# Redesigning a minibinder against a bifunctional nuclease family protein

The target is a bifunctional nuclease family protein from Propionibacteriaceae.

Target sequence: MPKLDVIGVVMDWAGRVPTLILREQEGSRQLTIWVGHAEARAVLTAMEGQVPVRPLTHDLMADLLTQLGHTSLEGRITEVRDGVFNGELIVDGHVITARPSDLAALAVRAGLTLTCTEEVLDEAGITEEEAVPEDDVEKFREFLDNVNADDFEA

Starting binder sequence: GFSEEDLKEIKEASPFAIKIAMQLIKSGASEEEFDRKFDINFNYLPEKVRKIFKKVFKKKFKKQ

Here is the predicted structure of the unmutated complex.
Amino acid sequence: MPKLDVIGVVMDWAGRVPTLILREQEGSRQLTIWVGHAEARAVLTAMEGQVPVRPLTHDLMADLLTQLGHTSLEGRITEVRDGVFNGELIVDGHVITARPSDLAALAVRAGLTLTCTEEVLDEAGITEEEAVPEDDVEKFREFLDNVNADDFEA
Amino acid sequence: GFSEEDLKEIKEASPFAIKIAMQLIKSGASEEEFDRKFDINFNYLPEKVRKIFKKVFKKKFKKQ
Repeated sequence: MPKLDVIGVVMDWAGRVPTLILREQEGSRQLTIWVGHAEARAVLTAMEGQVPVRPLTHDLMADLLTQLGHTSLEGRITEVRDGVFNGELIVDGHVITARPSDLAALAVRAGLTLTCTEEVLDEAGITEEEAVPEDDVEKFREFLDNVNADDFEA
Repeated sequence: GFSEEDLKEIKEASPFAIKIAMQLIKSGASEEEFDRKFDINFNYLPEKVRKIFKKVFKKKFKKQ
């Protein structure tokens, strides 16, 4: 199963839609996963390395796993259905349903190995073989800004 | 057809969203693959908005 890195969170569509970005460690495919604002905040907080006055939920989960002395910790993104990604947390062979955002936060906080099935990457993965020039993105943005209804057939 | 109100929503597409759609085209995706992966990656948008964005993008780029 391909291993994934947590790249970060971007705010899509005028900053209204948090999107989690995961990328293959040994490959060119990435996943972009819509998440809630709280989920995005948890991932961003984990990546910034902030040490809160009181542990947040994912900090508590990481501490709990450490104190219980787990011997293996893995997260898997196992399916996508109707644009919804599903995952599993695997702790010492115990399989627990988990959201991809929670797995991502734990990957950053607790060193959880995050993986994905080939099926999910084939279905939803975006291959980044060549960087999209920022100029091309800006030109299309300008095109969008000037589009009107009369420019298209009914 | 598309109204000016319908087009207003697609004009809020972020540079990231535009980049994702461009990456799909550069990867050599078939029309079916583009439509499917676009819907997956932008499932937070209403179906009407996704259809408009796909038509606009295909008109601009799929002819090349």

Every structure and binding outcome described here is a computational prediction, not a measurement.

## Helix 1 and the loop that follows

The first variant combines S14K and F42R. Binder S14, in the loop after helix 1, hydrogen-bonds to target D12, while F42 in binder helix 3 only grazes target D12 and W13. The pair is predicted to impair binding severely. No reliable bound arrangement emerges, so new contacts cannot be read. Lysine may be too long for the serine's place, but either mutation could be responsible.

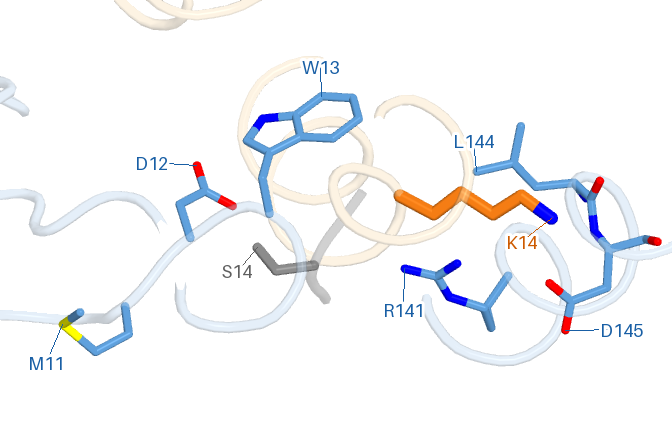
S14K, with the variant overlaid on the earlier pose, shows the old side chain in gray, the new in orange and target residues, including D12, W13 and R141, in blue. Throughout, dashed lines are the polar contacts of just the one model drawn; the text follows the consensus of the predictions, so the two can differ.

The starting design remains the running best. L7N changes a helix 1 leucine that rests against target V147, N148 and A149. This mutation is predicted to impair binding and is dropped. Asparagine makes no lasting target contact, which suggests that this stretch prefers a nonpolar partner.

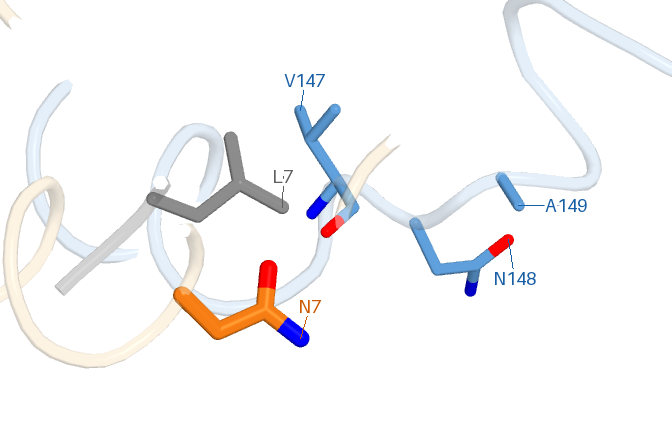
L7N is shown beside target V147, N148 and A149.

## Helix 2 and its neighbors

K19I, I20T and R36Y come together. In binder helix 2, K19 touches target V132 and I20 touches target I126; in helix 3, R36 hydrogen-bonds to the backbone of target E123. Predicted binding is greatly impaired, and the variant is discarded. The complex cannot be modelled with confidence. Lost nonpolar packing or a lost hydrogen bond could contribute, but the effects cannot be separated.

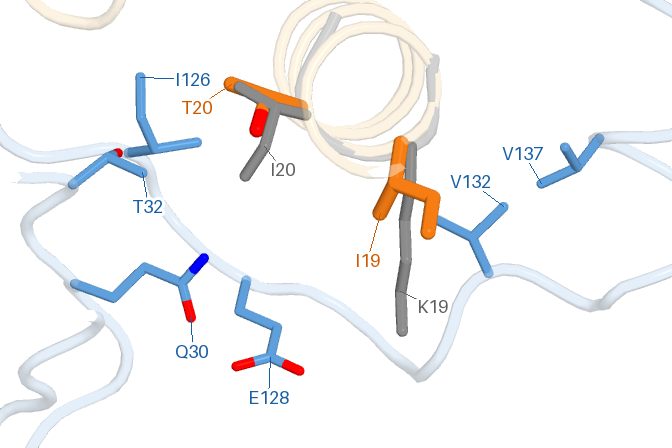
K19I and I20T appear with target I126, E128, V132 and V137.

M22I and Q23L alter adjacent helix 2 positions. The methionine lies against target V132, D136, V137 and F140, and the glutamine against target I126, E128 and V132, with a hydrogen bond to E128. Together they are predicted to improve binding, and both enter the running best. The isoleucine gives up target F140 and the leucine loses the hydrogen bond, but their other contacts persist. Binder K19 and K26 gain salt bridges to target E128 and D136, respectively. Branched nonpolar side chains plausibly suit the patch around target V132, leaving the nearby acids to the lysines.

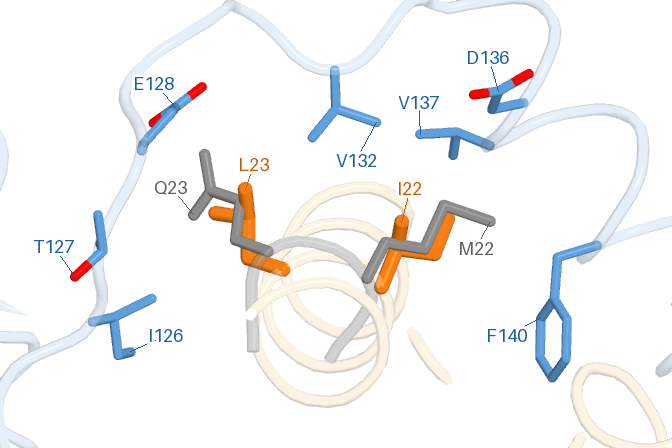
M22I and Q23L are shown with target I126, E128, V132, D136, V137 and F140.

Next come P15D and K26R, at opposite ends of helix 2. The proline just brushes target V137, and the lysine pairs with target D136. Predicted binding is essentially unchanged, so neither is kept. Binder D15 contacts target V137 and forms a salt bridge with target R141, while binder R26 trades its salt bridge for a hydrogen bond to the backbone of target E130. A gain may be offsetting a loss.

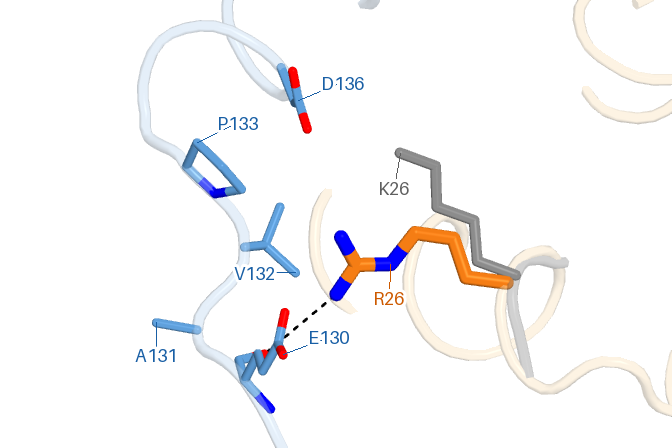
K26R is shown near target E130, V132 and D136.

Another variant carries K11L, S14E and F16E. Binder K11 contacts target L144 and D145 and makes hydrogen bonds along that stretch, binder S14 bonds to target D12, and binder F16 covers target strand residues V10, I21 and T32. The combination is predicted to impair binding sharply and is set aside. It yields no trustworthy model of the complex. Placing acids beside an aspartate and against a nonpolar surface is a likely cause, though no mutation is isolated.

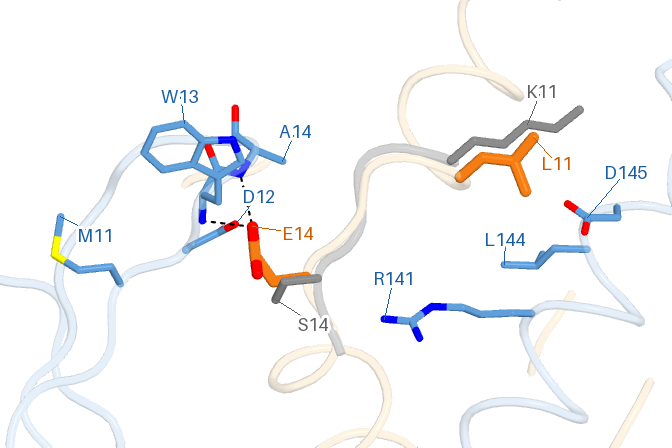
K11L and S14E appear with target D12, W13, R141, L144 and D145.

## Around the target's C-terminal helix and tail

F57I replaces a helix 4 phenylalanine that leans on target F140. The mutation is predicted to improve binding and joins the running best. Isoleucine keeps the same partner. Elsewhere, binder N41 gains a hydrogen bond to the backbone of target A124, binder Y44 gains one to target W13, and binder K59 reaches target F143. The smaller side chain may let the binder settle more closely, although the local contact alone does not explain the gain.

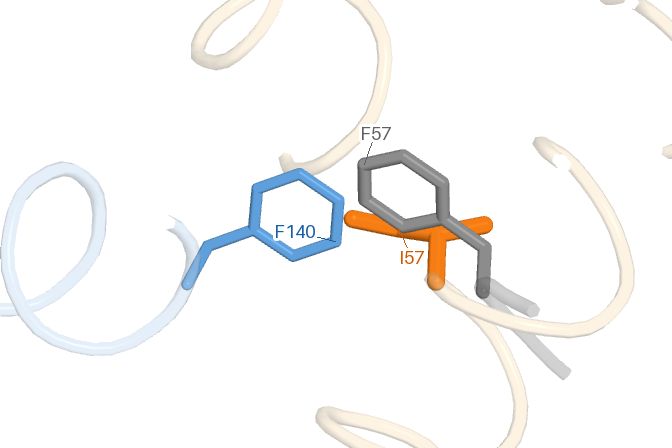
F57I is shown next to target F140.

K11R and K55E change lysines in helices 1 and 4. Binder K11 touches target L144 and bonds through its backbone to target R141; binder K55 meets the target's tail from F152 to A154. The prediction hardly moves, and the running best stands. The arginine adds hydrogen bonds to the backbone of target L144 and V147, whereas the glutamate retains only target F152. These may be exposed contacts of little net value.

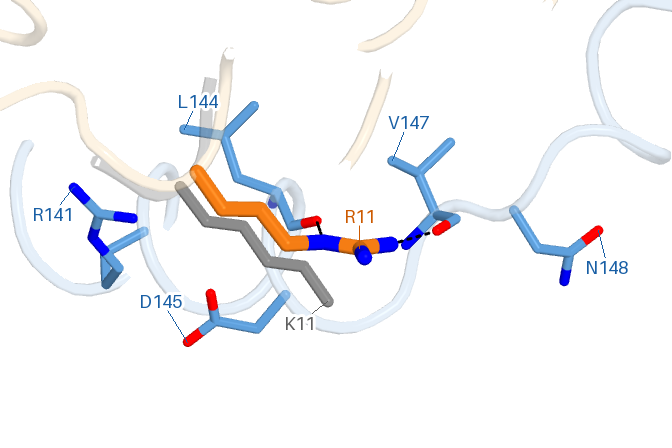
K11R appears with target R141, L144, D145 and V147.

K11R is then combined with E31D and I52M. Binder K11 starts with the same contacts, E31 in helix 3 has no stable target partner, and I52 in helix 4 touches target F152. This variant leaves predicted binding about level and is not adopted. The arginine again bonds to the target backbone, the aspartate stays off the interface, and the methionine shifts to target A149, apparently exchanging one modest contact for another.

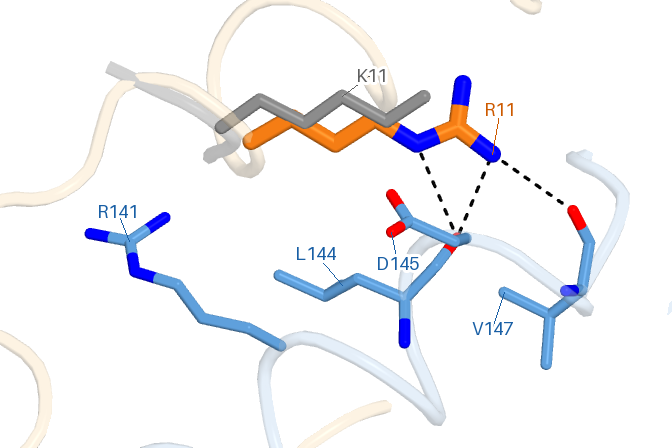
K11R is drawn beside target R141, L144, D145 and V147.

V56L enlarges a helix 4 valine nestled among target F140, F143 and F152. No appreciable change in binding is predicted, so valine stays. Leucine keeps those aromatic partners and adds target V147, while binder E9 loses its salt bridge to target R16. The site seems to accept either aliphatic side chain.

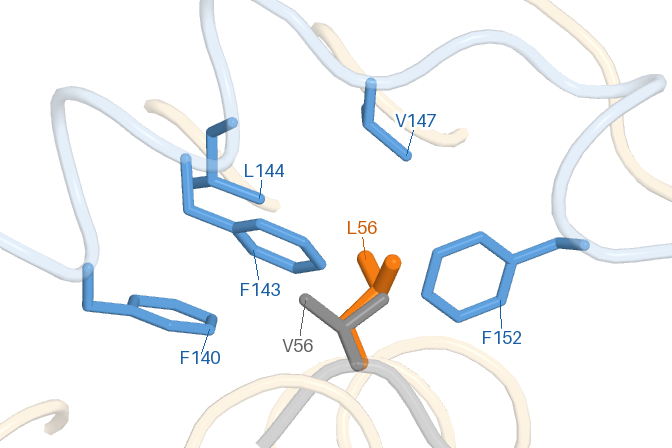
V56L is shown among target F140, F143, V147 and F152.

## The binder's N-terminus, helix 2 and helix 4

E4R, A17N and L24V are tried together. Binder E4 hydrogen-bonds to the backbone of target A149; in helix 2, A17 sits against target W13 and L24 against target I126. The set is predicted to impair binding heavily and is rejected. The arginine has no persistent contact and the valine scarcely reaches its partner, although the asparagine keeps target W13 and adds a hydrogen bond to target D12. That bond may not repay the lost contacts or the cost of taking an amide out of water.

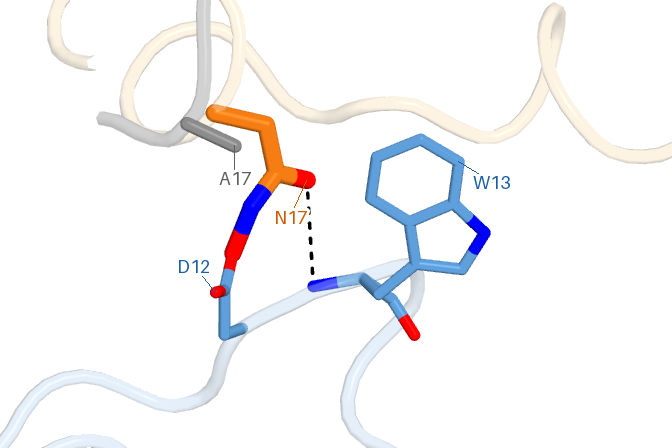
A17N is shown with target D12 and W13.

The next variant brings together S3T, P15D and I52M. Binder S3 skims target A149, binder P15 lightly meets target V137 and R141, and binder I52 rests on target F152. These mutations are predicted to improve binding, and all pass into the running best. The threonine changes little and the methionine moves to target A149. The aspartate contacts target V137 and forms a salt bridge with target R141, despite lying near the like-charged target E134. Binder K19 switches its salt bridge from target E128 to E134, perhaps easing that repulsion. This charge network is a plausible explanation, but P15D and I52M each appeared earlier in neutral variants, so neither earns sole credit.

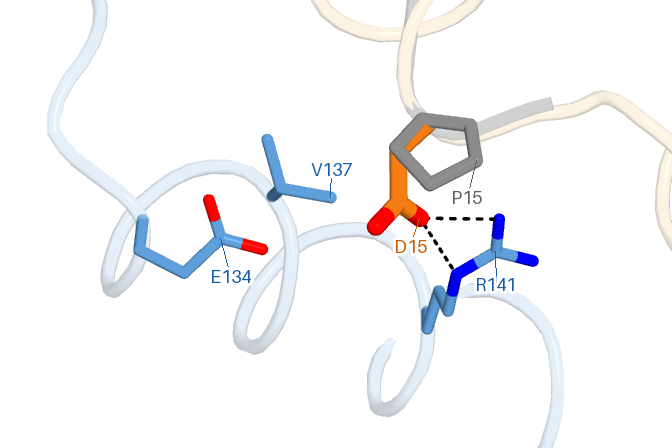
P15D appears with target E134, V137 and R141.

K55E and V56L are now paired in helix 4. The lysine contacts target E153 and A154, and the valine still meets target F140, F143 and F152. Binding is predicted to stay much the same, and neither is retained. The glutamate only grazes target F152, while the leucine again adds target V147. The lysine's hold on the tip of the target appears dispensable.

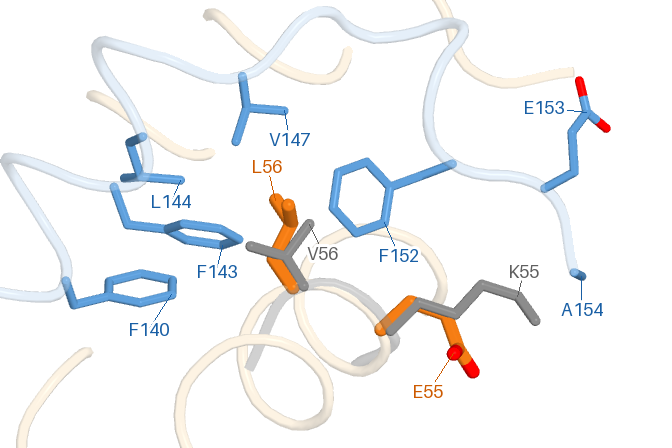
K55E and V56L are shown with target F140, F143, V147 and F152 through A154.

D15P, L23R and K55E follow. Binder D15 pairs with target R141, binder L23 lies across target I126, E128 and V132, and binder K55 holds target E153 and A154. This combination is predicted to impair binding, leaving the running best in place. Proline loses the salt bridge and glutamate largely releases the tail. Arginine keeps the leucine's partners and forms a salt bridge to target E128, yet binder I22 and L24 lose target V137 and I126, respectively. Since K55E was tolerated in other variants, the helix 2 mutations are the likelier cause.

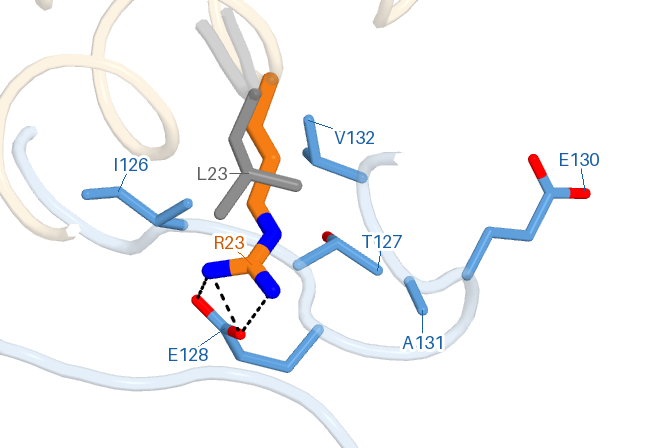
L23R is drawn with target I126, E128 and V132.

K26R is tested alone, replacing the lysine paired with target D136. Its predicted effect on binding is negligible, and lysine is kept. Arginine makes the same salt bridge this time, which suggests that either positive side chain can serve.

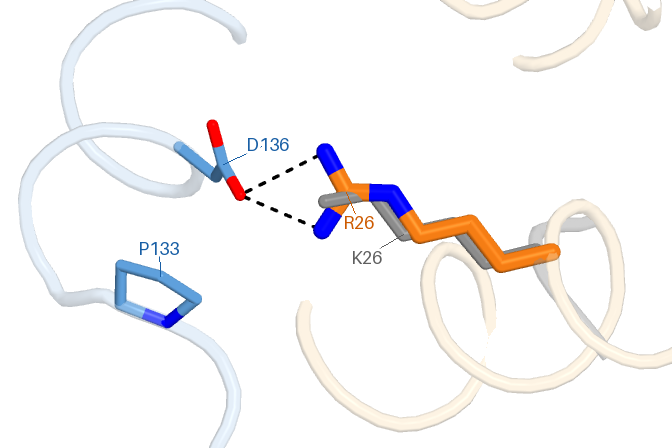
K26R is shown beside target P133 and D136.

## Near the turn between helices 1 and 2

E4L, A13N and F53L make up the next variant. Binder E4 bonds to the backbone of target A149, and binder F53 touches target F140. A13, in the binder's turn, rests on target W13 and bonds through its backbone to target R141. A large impairment of binding is predicted, so none is carried forward. Binder L4 touches target A149 without the hydrogen bond, binder N13 makes a backbone bond to target W13 in place of R141, and binder L53 leaves target F140. A rearranged turn and lost aromatic packing could both contribute.

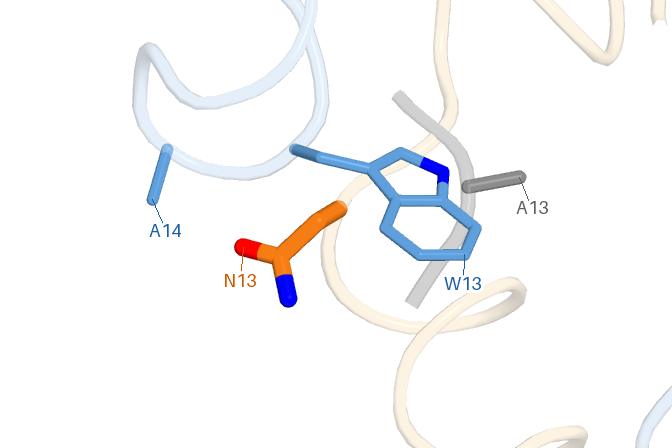
A13N appears with target W13 and A14.

D15I replaces the aspartate that touches target V137, pairs with target R141 and sits near target E134. On its own, it is predicted to impair binding severely, and aspartate stays. Isoleucine contacts target V137 and R141 but cannot form the salt bridge, and binder F2 and E4 lose contacts with the target's tail. The missing charge probably matters. However, proline served here in earlier running bests, so isoleucine's branched bulk may also fit poorly at the start of the helix.

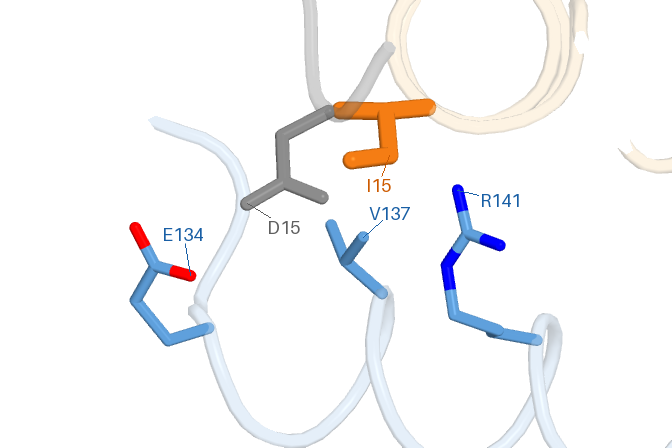
D15I is shown with target E134, V137 and R141.

K11R is tried by itself, at a lysine that now touches only target L144. Predicted binding holds steady, and the mutation is not taken up. Arginine again hydrogen-bonds to the backbone of target L144 and V147. These bonds accompany no clear gain in any variant, perhaps because they merely replace bonds to water.

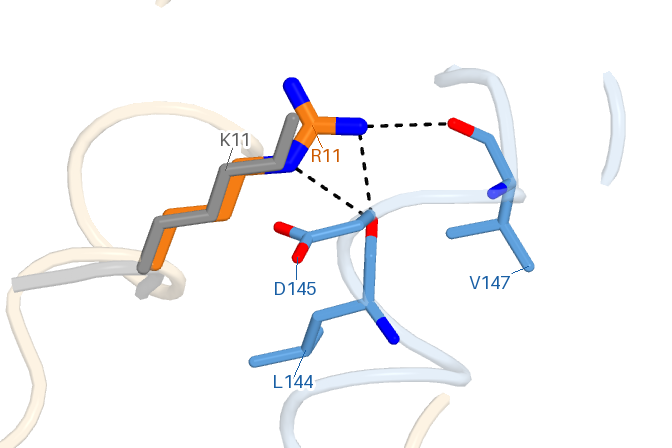
K11R is shown near target L144, D145 and V147.

## The whole interface

The overall best design carries S3T, P15D, M22I, Q23L, I52M and F57I, which together are predicted to improve binding greatly over the start.

Final binder sequence: GFTEEDLKEIKEASDFAIKIAILLIKSGASEEEFDRKFDINFNYLPEKVRKMFKKVIKKKFKKQ

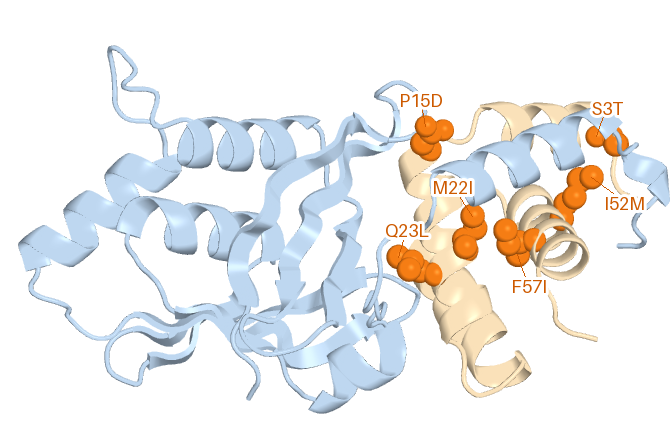
The final complex shows the target in pale blue and the binder in pale orange, with side chains that differ from the start as orange spheres.

The predictions favor a binder that covers the target's nonpolar patches. In helix 2, this means F16 on the target strands and aliphatic residues at 18, 20, 22, 23 and 24 facing target I126, V132 and V137. In helix 4, it means F53, valine or leucine at 56, and isoleucine rather than phenylalanine at 57, all around target F140. Binder L7 supplies nonpolar contact with the target's tail. Binder I40, N41 and Y44 also sit in the modelled interface, but were never varied.

Around these patches, the favored design pairs charges: binder D15 with target R141, binder K19 with target E134, and lysine or arginine at binder position 26 with target D136. It also keeps binder A13, S14 and A17 small near target D12 and W13, though the evidence for that, as for binder F16, I20, L24 and F53, comes only from combined mutations.

The predictions argue against asparagine at binder position 7 and isoleucine at 15 and, less directly, against long charged side chains at 14 or thinner packing along helix 2. Extra contacts from binder positions 11 and 56 bring little predicted benefit.